# Side-chain changes in a nanobody against a Streptomyces SMI1/KNR4 family protein

The target is an SMI1/KNR4 family protein from an unclassified Streptomyces: MSANGSGDGVRAGGEPFVVGGLPVPPELAGLIRAGKWVPPAADVLRRIFDDEPVQPCFYSESVLVRENRDWHTETDPVWLGDPADERNEGIVPERSLSIADLGPDMPVMLDYRESLTAPRVLYMNDTVWVQVAANVGQFIDLLYPDGIS

The starting binder is a 124-residue nanobody: QVQLVETGGGLVQPGGSLRLSCTASGFTFSNYFLNWVRQAPGKGLEWLSLINKSGSKTSYADSVKGRFTISRDNAKNTLYLQMNSLQPDDTAVYFCARGLRRVRGRIKEDDAHWGQGTQVTVSS

Predicted structure:
Amino acid sequence: MSANGSGDGVRAGGEPFVVGGLPVPPELAGLIRAGKWVPPAADVLRRIFDDEPVQPCFYSESVLVRENRDWHTETDPVWLGDPADERNEGIVPERSLSIADLGPDMPVMLDYRESLTAPRVLYMNDTVWVQVAANVGQFIDLLYPDGIS
Amino acid sequence: QVQLVETGGGLVQPGGSLRLSCTASGFTFSNYFLNWVRQAPGKGLEWLSLINKSGSKTSYADSVKGRFTISRDNAKNTLYLQMNSLQPDDTAVYFCARGLRRVRGRIKEDDAHWGQGTQVTVSS
Repeated sequence: MSANGSGDGVRAGGEPFVVGGLPVPPELAGLIRAGKWVPPAADVLRRIFDDEPVQPCFYSESVLVRENRDWHTETDPVWLGDPADERNEGIVPERSLSIADLGPDMPVMLDYRESLTAPRVLYMNDTVWVQVAANVGQFIDLLYPDGIS
Repeated sequence: QVQLVETGGGLVQPGGSLRLSCTASGFTFSNYFLNWVRQAPGKGLEWLSLINKSGSKTSYADSVKGRFTISRDNAKNTLYLQMNSLQPDDTAVYFCARGLRRVRGRIKEDDAHWGQGTQVTVSS
């Protein structure tokens, strides 16, 4: 399916975007479908994350569907962390969606364990899952401080 | 240029041990998860083990768990595989790999970088 580049920003009236039973928040779905879910400048990413990004990839709609089909089958403890460890809350594959990878091996996830409508945003820092935003709106504001054109 | 060079293979009797090394160059070694993989004669690739960037976390295939140990020395840009209690079924070419992904037990080879491999032969 060819991505439709029309439309501007996040709109509440768009078609629901559900992946693996998990609803993509409308403002993110809007950016993805408009072709505006793209990495900001490297200095913005360095301000948000505790490592240097290498070829960051923000997922298109088709990549997001494919990558999460694979991710939802993940069982390797190296990737999963430990939810009982307060320094490494871990991740539950079937309750999360990968939306980007900052590379190498640095995925960014929506975490739905507490809310289906307002997932937290985490990333993996060498097997440790770290929260970078309380919700997608906050994360988008961090990524695009001058707005989305 | 990304390079991975495996060494330490050879002929060993059943029950024996070998230590494989993989020396890396052309990339920042400490930024990557690393894997050991093998290919037995006439067979496909079999994933064996994964180690994270710092070396603090590891995982193993059931077929080698308890017998093989992955480790890394980031100061020497070197990955290791200590193989104990070797059996004839362990006969294979052993590769180290960067950028390897797995899905439902299958290796996804996209964007992986591999060494040339080192032959391990276990024979009575």

The site is largely acidic. The nanobody's CDR3 lies along the target helix bearing E67, D70 and T73, while CDR2 meets the loop containing D126 and T127. From CDR1, F33 rests against the target's V78, W79, D105 and M124. Residues are numbered sequentially along each chain, with no antibody scheme.

All structures and binding outcomes here are computed, and none is measured. Each mutant is made from and compared with the reference, meaning the best design so far.

## S59M

The prediction for S59M is worse binding. This CDR2 serine hydrogen-bonds to the target's D76, whereas methionine lies against D76, P77 and V78 without that bond. The extra packing apparently cannot replace the hydroxyl.

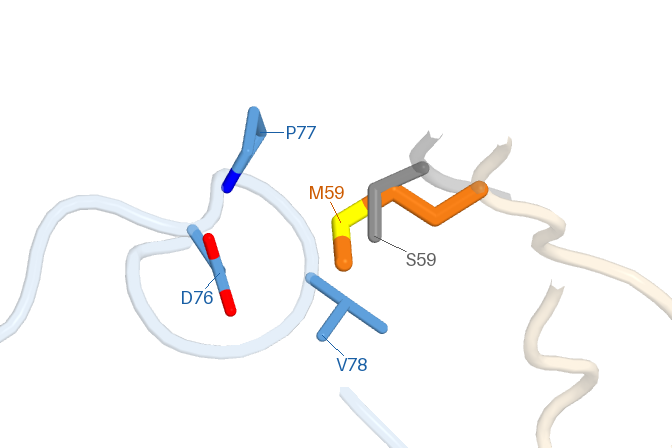
S59M beside target D76, P77 and V78, with the old side chain gray, the new one orange and target residues blue. Here and below, any dashes link polar atoms that lie close in one sampled model; only those that persist from model to model count as bonds in the text.

## V103K

V103K weakens predicted affinity. In CDR3, valine rests against the target's D70, and lysine keeps that contact while adding a salt bridge. The contacts do not explain the loss, but they show that a new charge pair need not help.

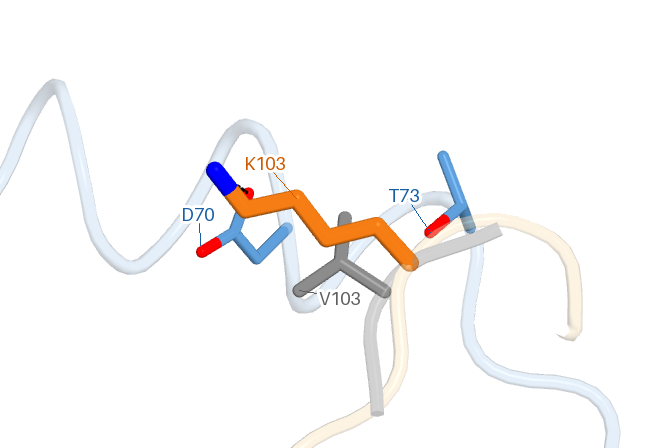
V103K with target D70 and T73.

## R101S

The modelled effect of R101S on binding is detrimental. The CDR3 arginine pairs with the target's E67, while serine finds no steady partner. The pose shifts: binder R102 and R104 leave target D76 and T73, although binder R106 gains a bridge to D70. The arginine may therefore help position the whole loop.

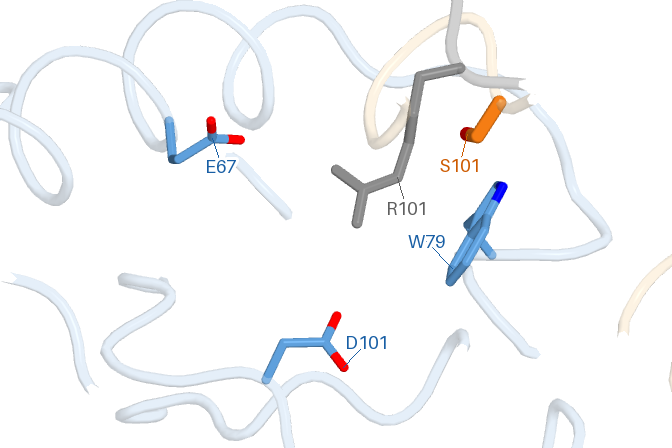
R101S with target E67, W79 and D101.

## N52K

Binding after N52K is predicted to be far weaker. The CDR2 asparagine hydrogen-bonds to the target's D126 and fits against D126 and T127. With lysine the nanobody sits differently, and the new side chain meets the target's V54 and E52 backbone. Lysine is probably too long for the original niche, despite its complementary charge.

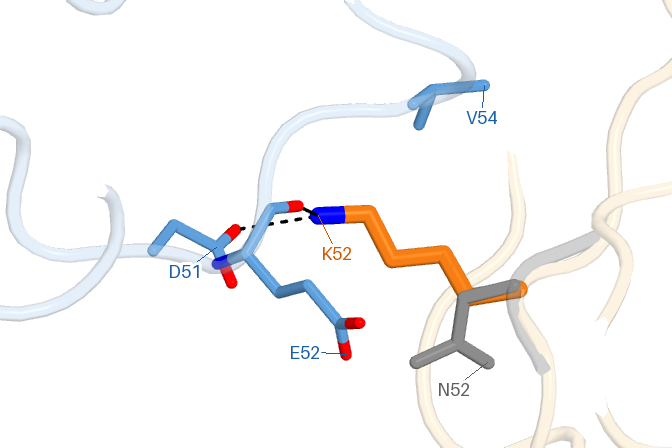
N52K with target D51, E52 and V54, the old binder laid onto the new pose.

## S59G

With S59G, computed affinity worsens sharply. Glycine loses the hydrogen bond to target D76 and only grazes V78. Elsewhere, binder F33 leaves target M124, and binder K108 gains a bridge to E67. Since methionine also falls short, the serine hydroxyl seems to matter.

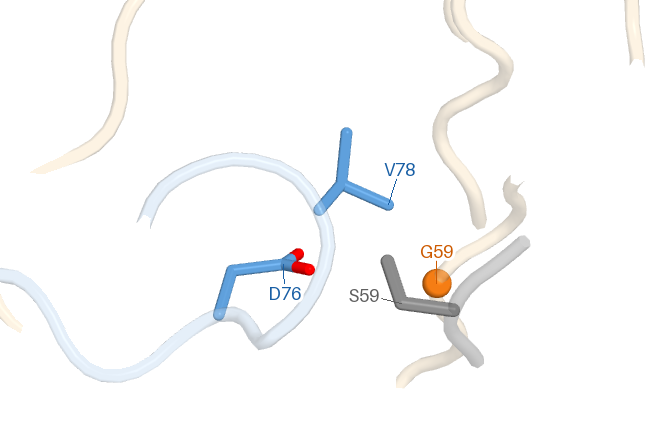
S59G with target D76 and V78.

## R102N

In predicted binding, R102N is an improvement over the reference. This CDR3 position gives up its salt bridge to target D76, and asparagine merely brushes E74. Its neighbours rearrange, however: R101 moves from the target's E67 to E74 and lies against W79, while R106 pairs with the target's D70. The gain plausibly comes from this reseating of the loop. R102N is carried forward.

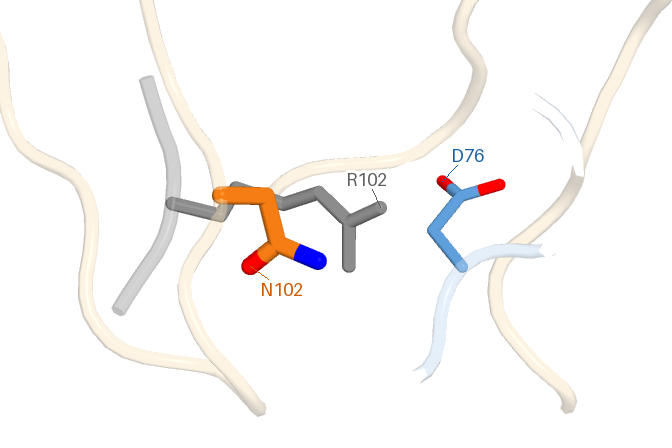
R102N with target D76.

## S54T

For S54T, the predicted call is no real difference. Threonine keeps this CDR2 position's backbone hydrogen bond to target D126 but loses the side-chain one, which therefore looks dispensable.

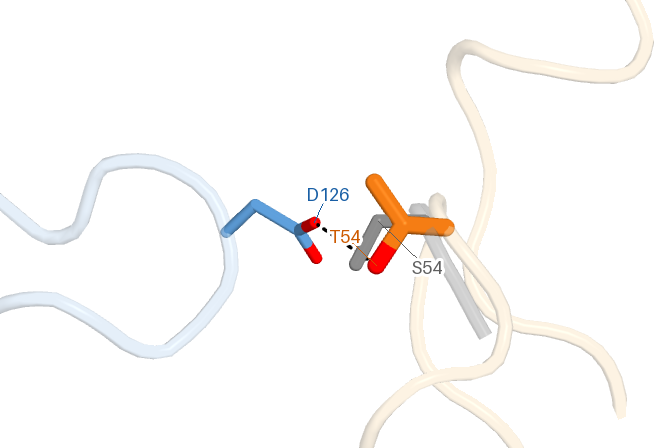
S54T with target D126.

## N52H

N52H greatly weakens modelled affinity. Histidine gives up the hydrogen bond to target D126, bonding instead to the V78 backbone and touching V78 and T127. Binder F33 also loses its backbone bond to D105 and its contact with M124. As with lysine, a larger side chain seems to disrupt a spot suited to a compact amide.

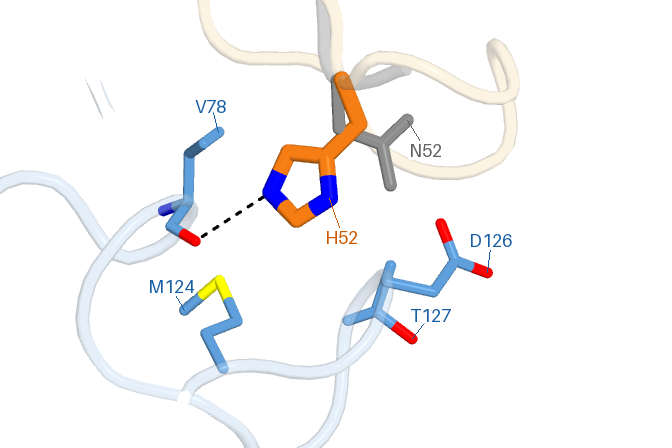
N52H with target V78, M124, D126 and T127.

## N31E

The computed effect of N31E on binding is about neutral. The CDR1 asparagine only skims target V54 and P104, and glutamate brings a like charge near the target's D51. Binder N52 meanwhile trades packing against T127 for a hydrogen bond. Position 31 may be peripheral enough to tolerate the repulsion. The change is not kept.

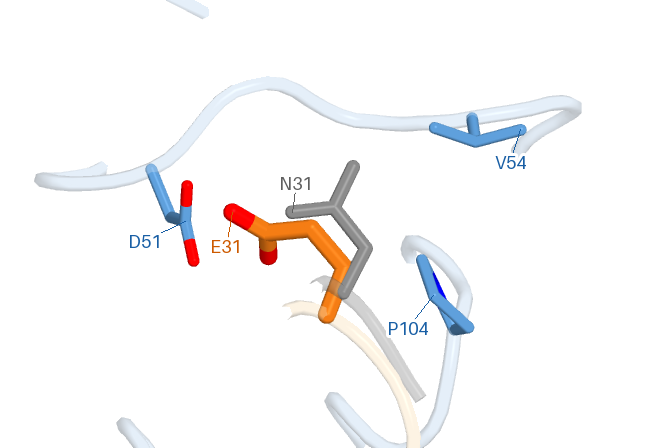
N31E with target D51, V54 and P104.

## R101L

Binding after R101L is expected to be much weaker. In the current reference, arginine bridges to target E74 and leans on W79, whereas leucine hardly reaches the target's D101. Binder F33 and R104 also lose V78 and T73, respectively. Hydrophobic bulk seems a poor substitute for reach and charge.

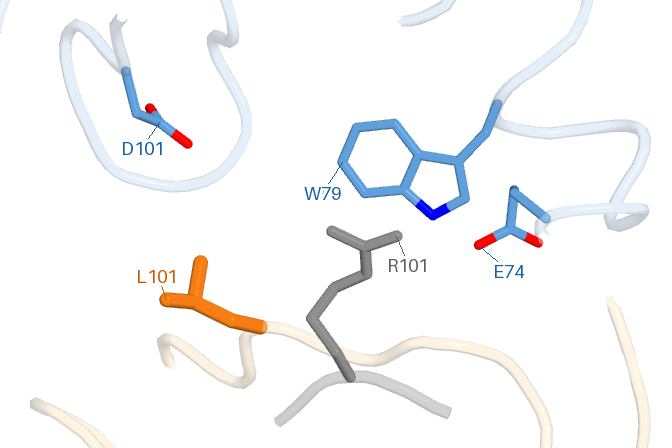
R101L with target E74, W79 and D101.

## R101I

With R101I, predicted affinity falls steeply. Isoleucine loses target E74 and W79 and makes no lasting contact of its own. Binder F33 leaves V78, and binder K108 loses its bridge to D70. Serine, leucine and isoleucine together suggest that this position needs a long, positive side chain.

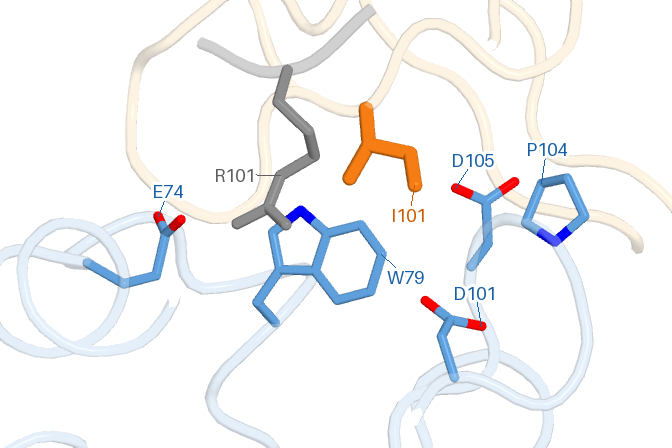
R101I with target E74, W79, D101, P104 and D105.

## R106E

In modelled binding, R106E is a step backward from the reference. The CDR3 arginine pairs with target D70, while glutamate has no stable partner. Binder K108 also loses a bridge to E67, though binder S59 picks up P77. A negative charge is presumably unwelcome beside this acidic helix.

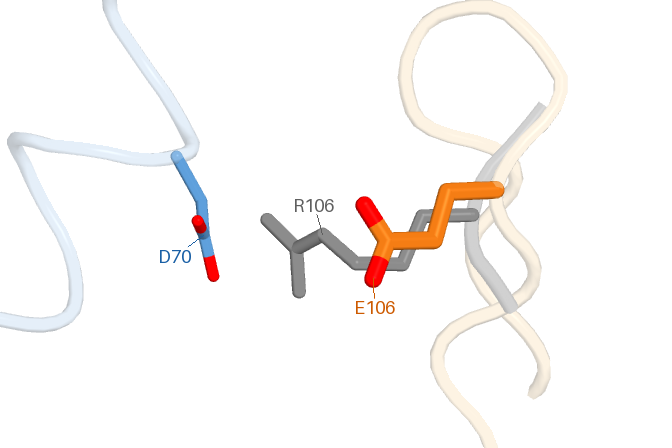
R106E with target D70.

## Y32H

The prediction for Y32H is essentially no difference. Both rings rest against the target's P104, so this CDR1 contact may simply need a flat surface. Tyrosine stays.

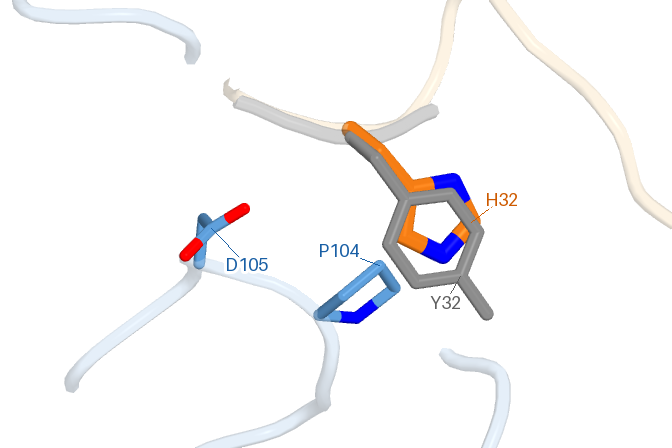
Y32H with target P104 and D105.

## D110Y

D110Y improves predicted affinity. The CDR3 aspartate has no steady contact with the target, but tyrosine lies against its E67 and hydrogen-bonds to it. Binder F33 loses target V78. The new contact probably helps, as may the removal of a negative charge near an acidic surface. D110Y joins R102N in the reference.

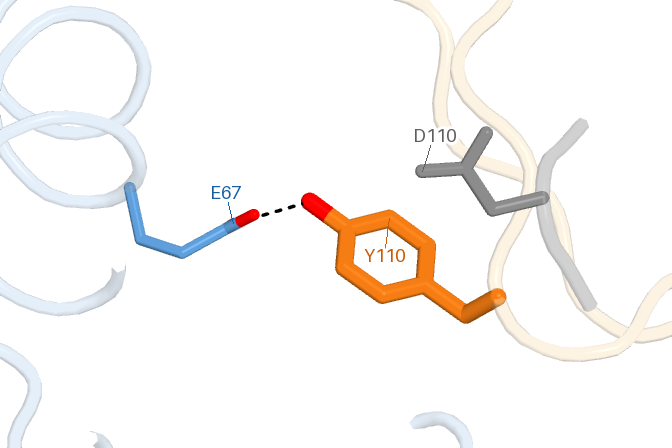
D110Y with target E67, the old binder laid onto the new pose.

## S54K

The modelled effect of S54K is roughly neutral. Like threonine, lysine retains only the backbone hydrogen bond to target D126, and it forms no salt bridge. The main chain appears to do the work here, and serine stays.

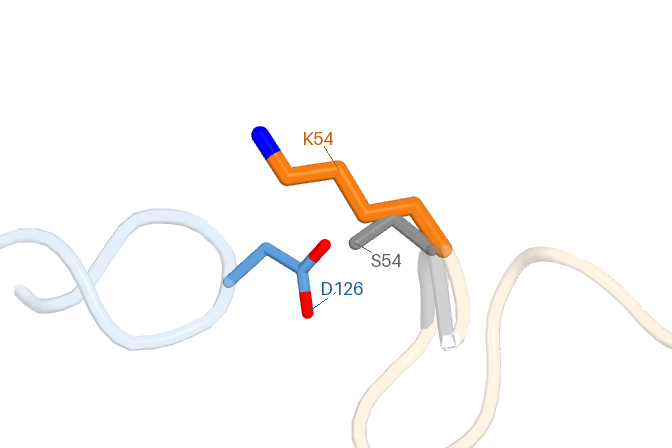
S54K with target D126.

## K53R

Binding after K53R is predicted to be stronger. The CDR2 lysine already bridges to target D51 and holds D126 through packing and a backbone hydrogen bond. Arginine keeps these and adds a salt bridge to D126 and a hydrogen bond to N125, probably because its broad guanidinium group can engage several partners at once.

Nearby, binder N52 bonds to target T127, K57 pairs with target D82 and S59 meets target V78. Binder F33 loses its backbone bond to D105, and binder L50 leaves V78. K53R is carried forward.

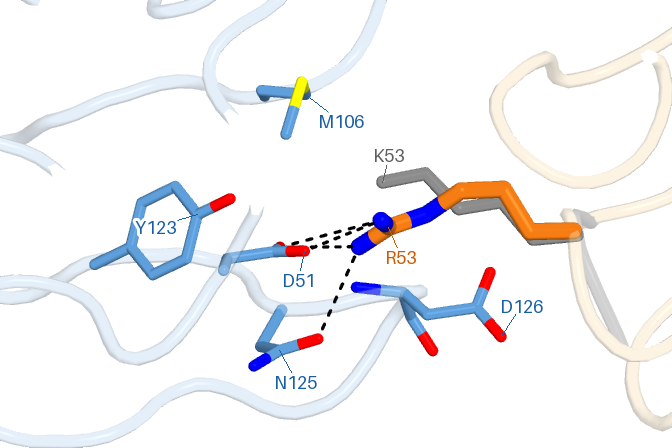
K53R with target D51, M106, Y123, N125 and D126.

## R53L

With R53L, computed affinity worsens. Leucine preserves the packing and backbone bond at target D126, but loses the salt bridges and the bond to N125. Several neighbouring contacts revert to their state before K53R, and binder Y32 leaves target V54. The charged tip thus seems to supply something that packing alone cannot.

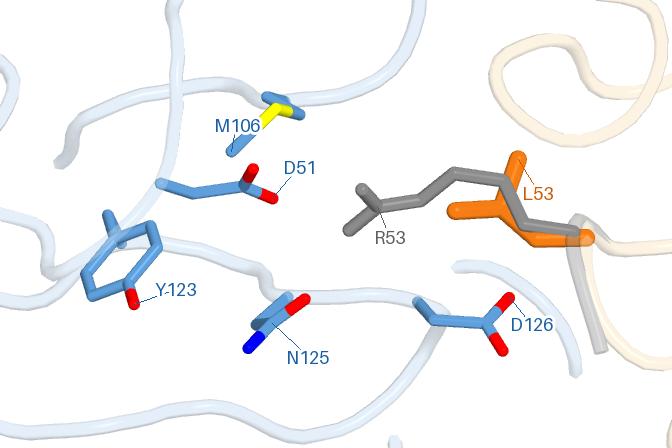
R53L with target D51, M106, Y123, N125 and D126.

## D111H

In predicted binding, D111H is neither a clear gain nor a loss. The CDR3 aspartate touches the target's Q55 and hydrogen-bonds to it, while histidine keeps only the contact. That bond apparently contributes little, and the reference retains aspartate.

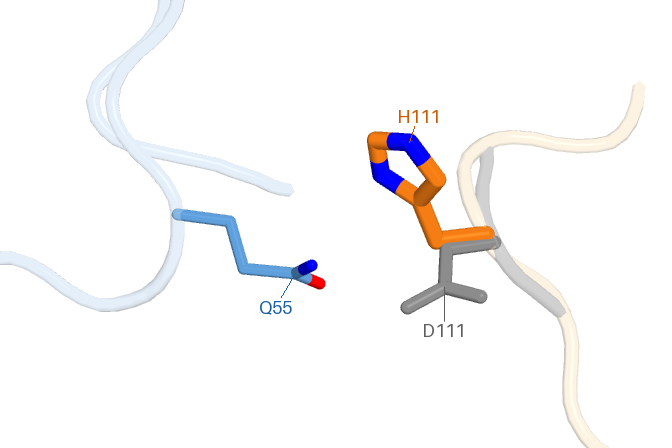
D111H with target Q55.

## R102N, D110Y and K53R together

The best design of the series carries R102N, D110Y and K53R: QVQLVETGGGLVQPGGSLRLSCTASGFTFSNYFLNWVRQAPGKGLEWLSLINRSGSKTSYADSVKGRFTISRDNAKNTLYLQMNSLQPDDTAVYFCARGLRNVRGRIKEYDAHWGQGTQVTVSS

It is predicted to bind far better than the starting nanobody, and its interface is modelled with confidence.

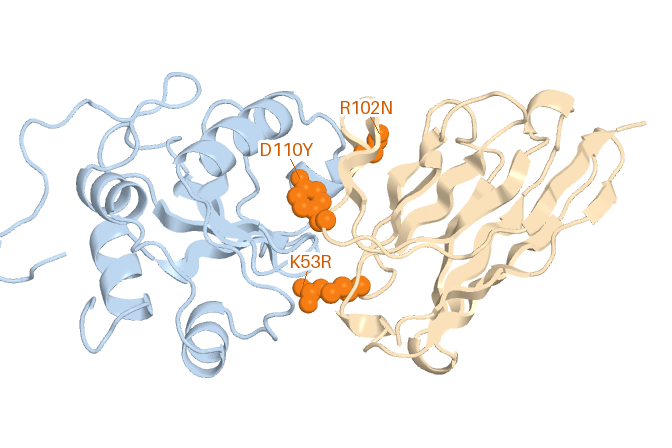
The whole final complex, with the target pale blue, the binder pale orange and the side chains changed by K53R, R102N and D110Y as orange spheres.

## What this target wants from a binder

The predictions favor precisely placed polar and positive side chains around an aromatic contact, where binder F33 meets the target's W79 and M124, although F33 itself is never varied. In CDR2, they favor a compact asparagine at 52 against target D126 and T127, arginine at 53 spanning target D51, N125 and D126, and serine at 59 bonded to target D76.

In CDR3, they favor arginine at 101 for target E74 and W79, arginine at 106 for target D70, and tyrosine at 110 for target E67. Asparagine is preferred to arginine at 102, perhaps because it lets its neighbours settle. Binder positions 31, 32, 54 and 111 tolerate the changes tried.

The predictions argue against larger residues at binder position 52, losing the hydroxyl at 59, uncharged replacements at 53 or 101, and an acid at 106. They also argue against adding positive charge indiscriminately: even on this acidic surface, lysine is neutral in effect at 54, worse at 103 and far worse at 52.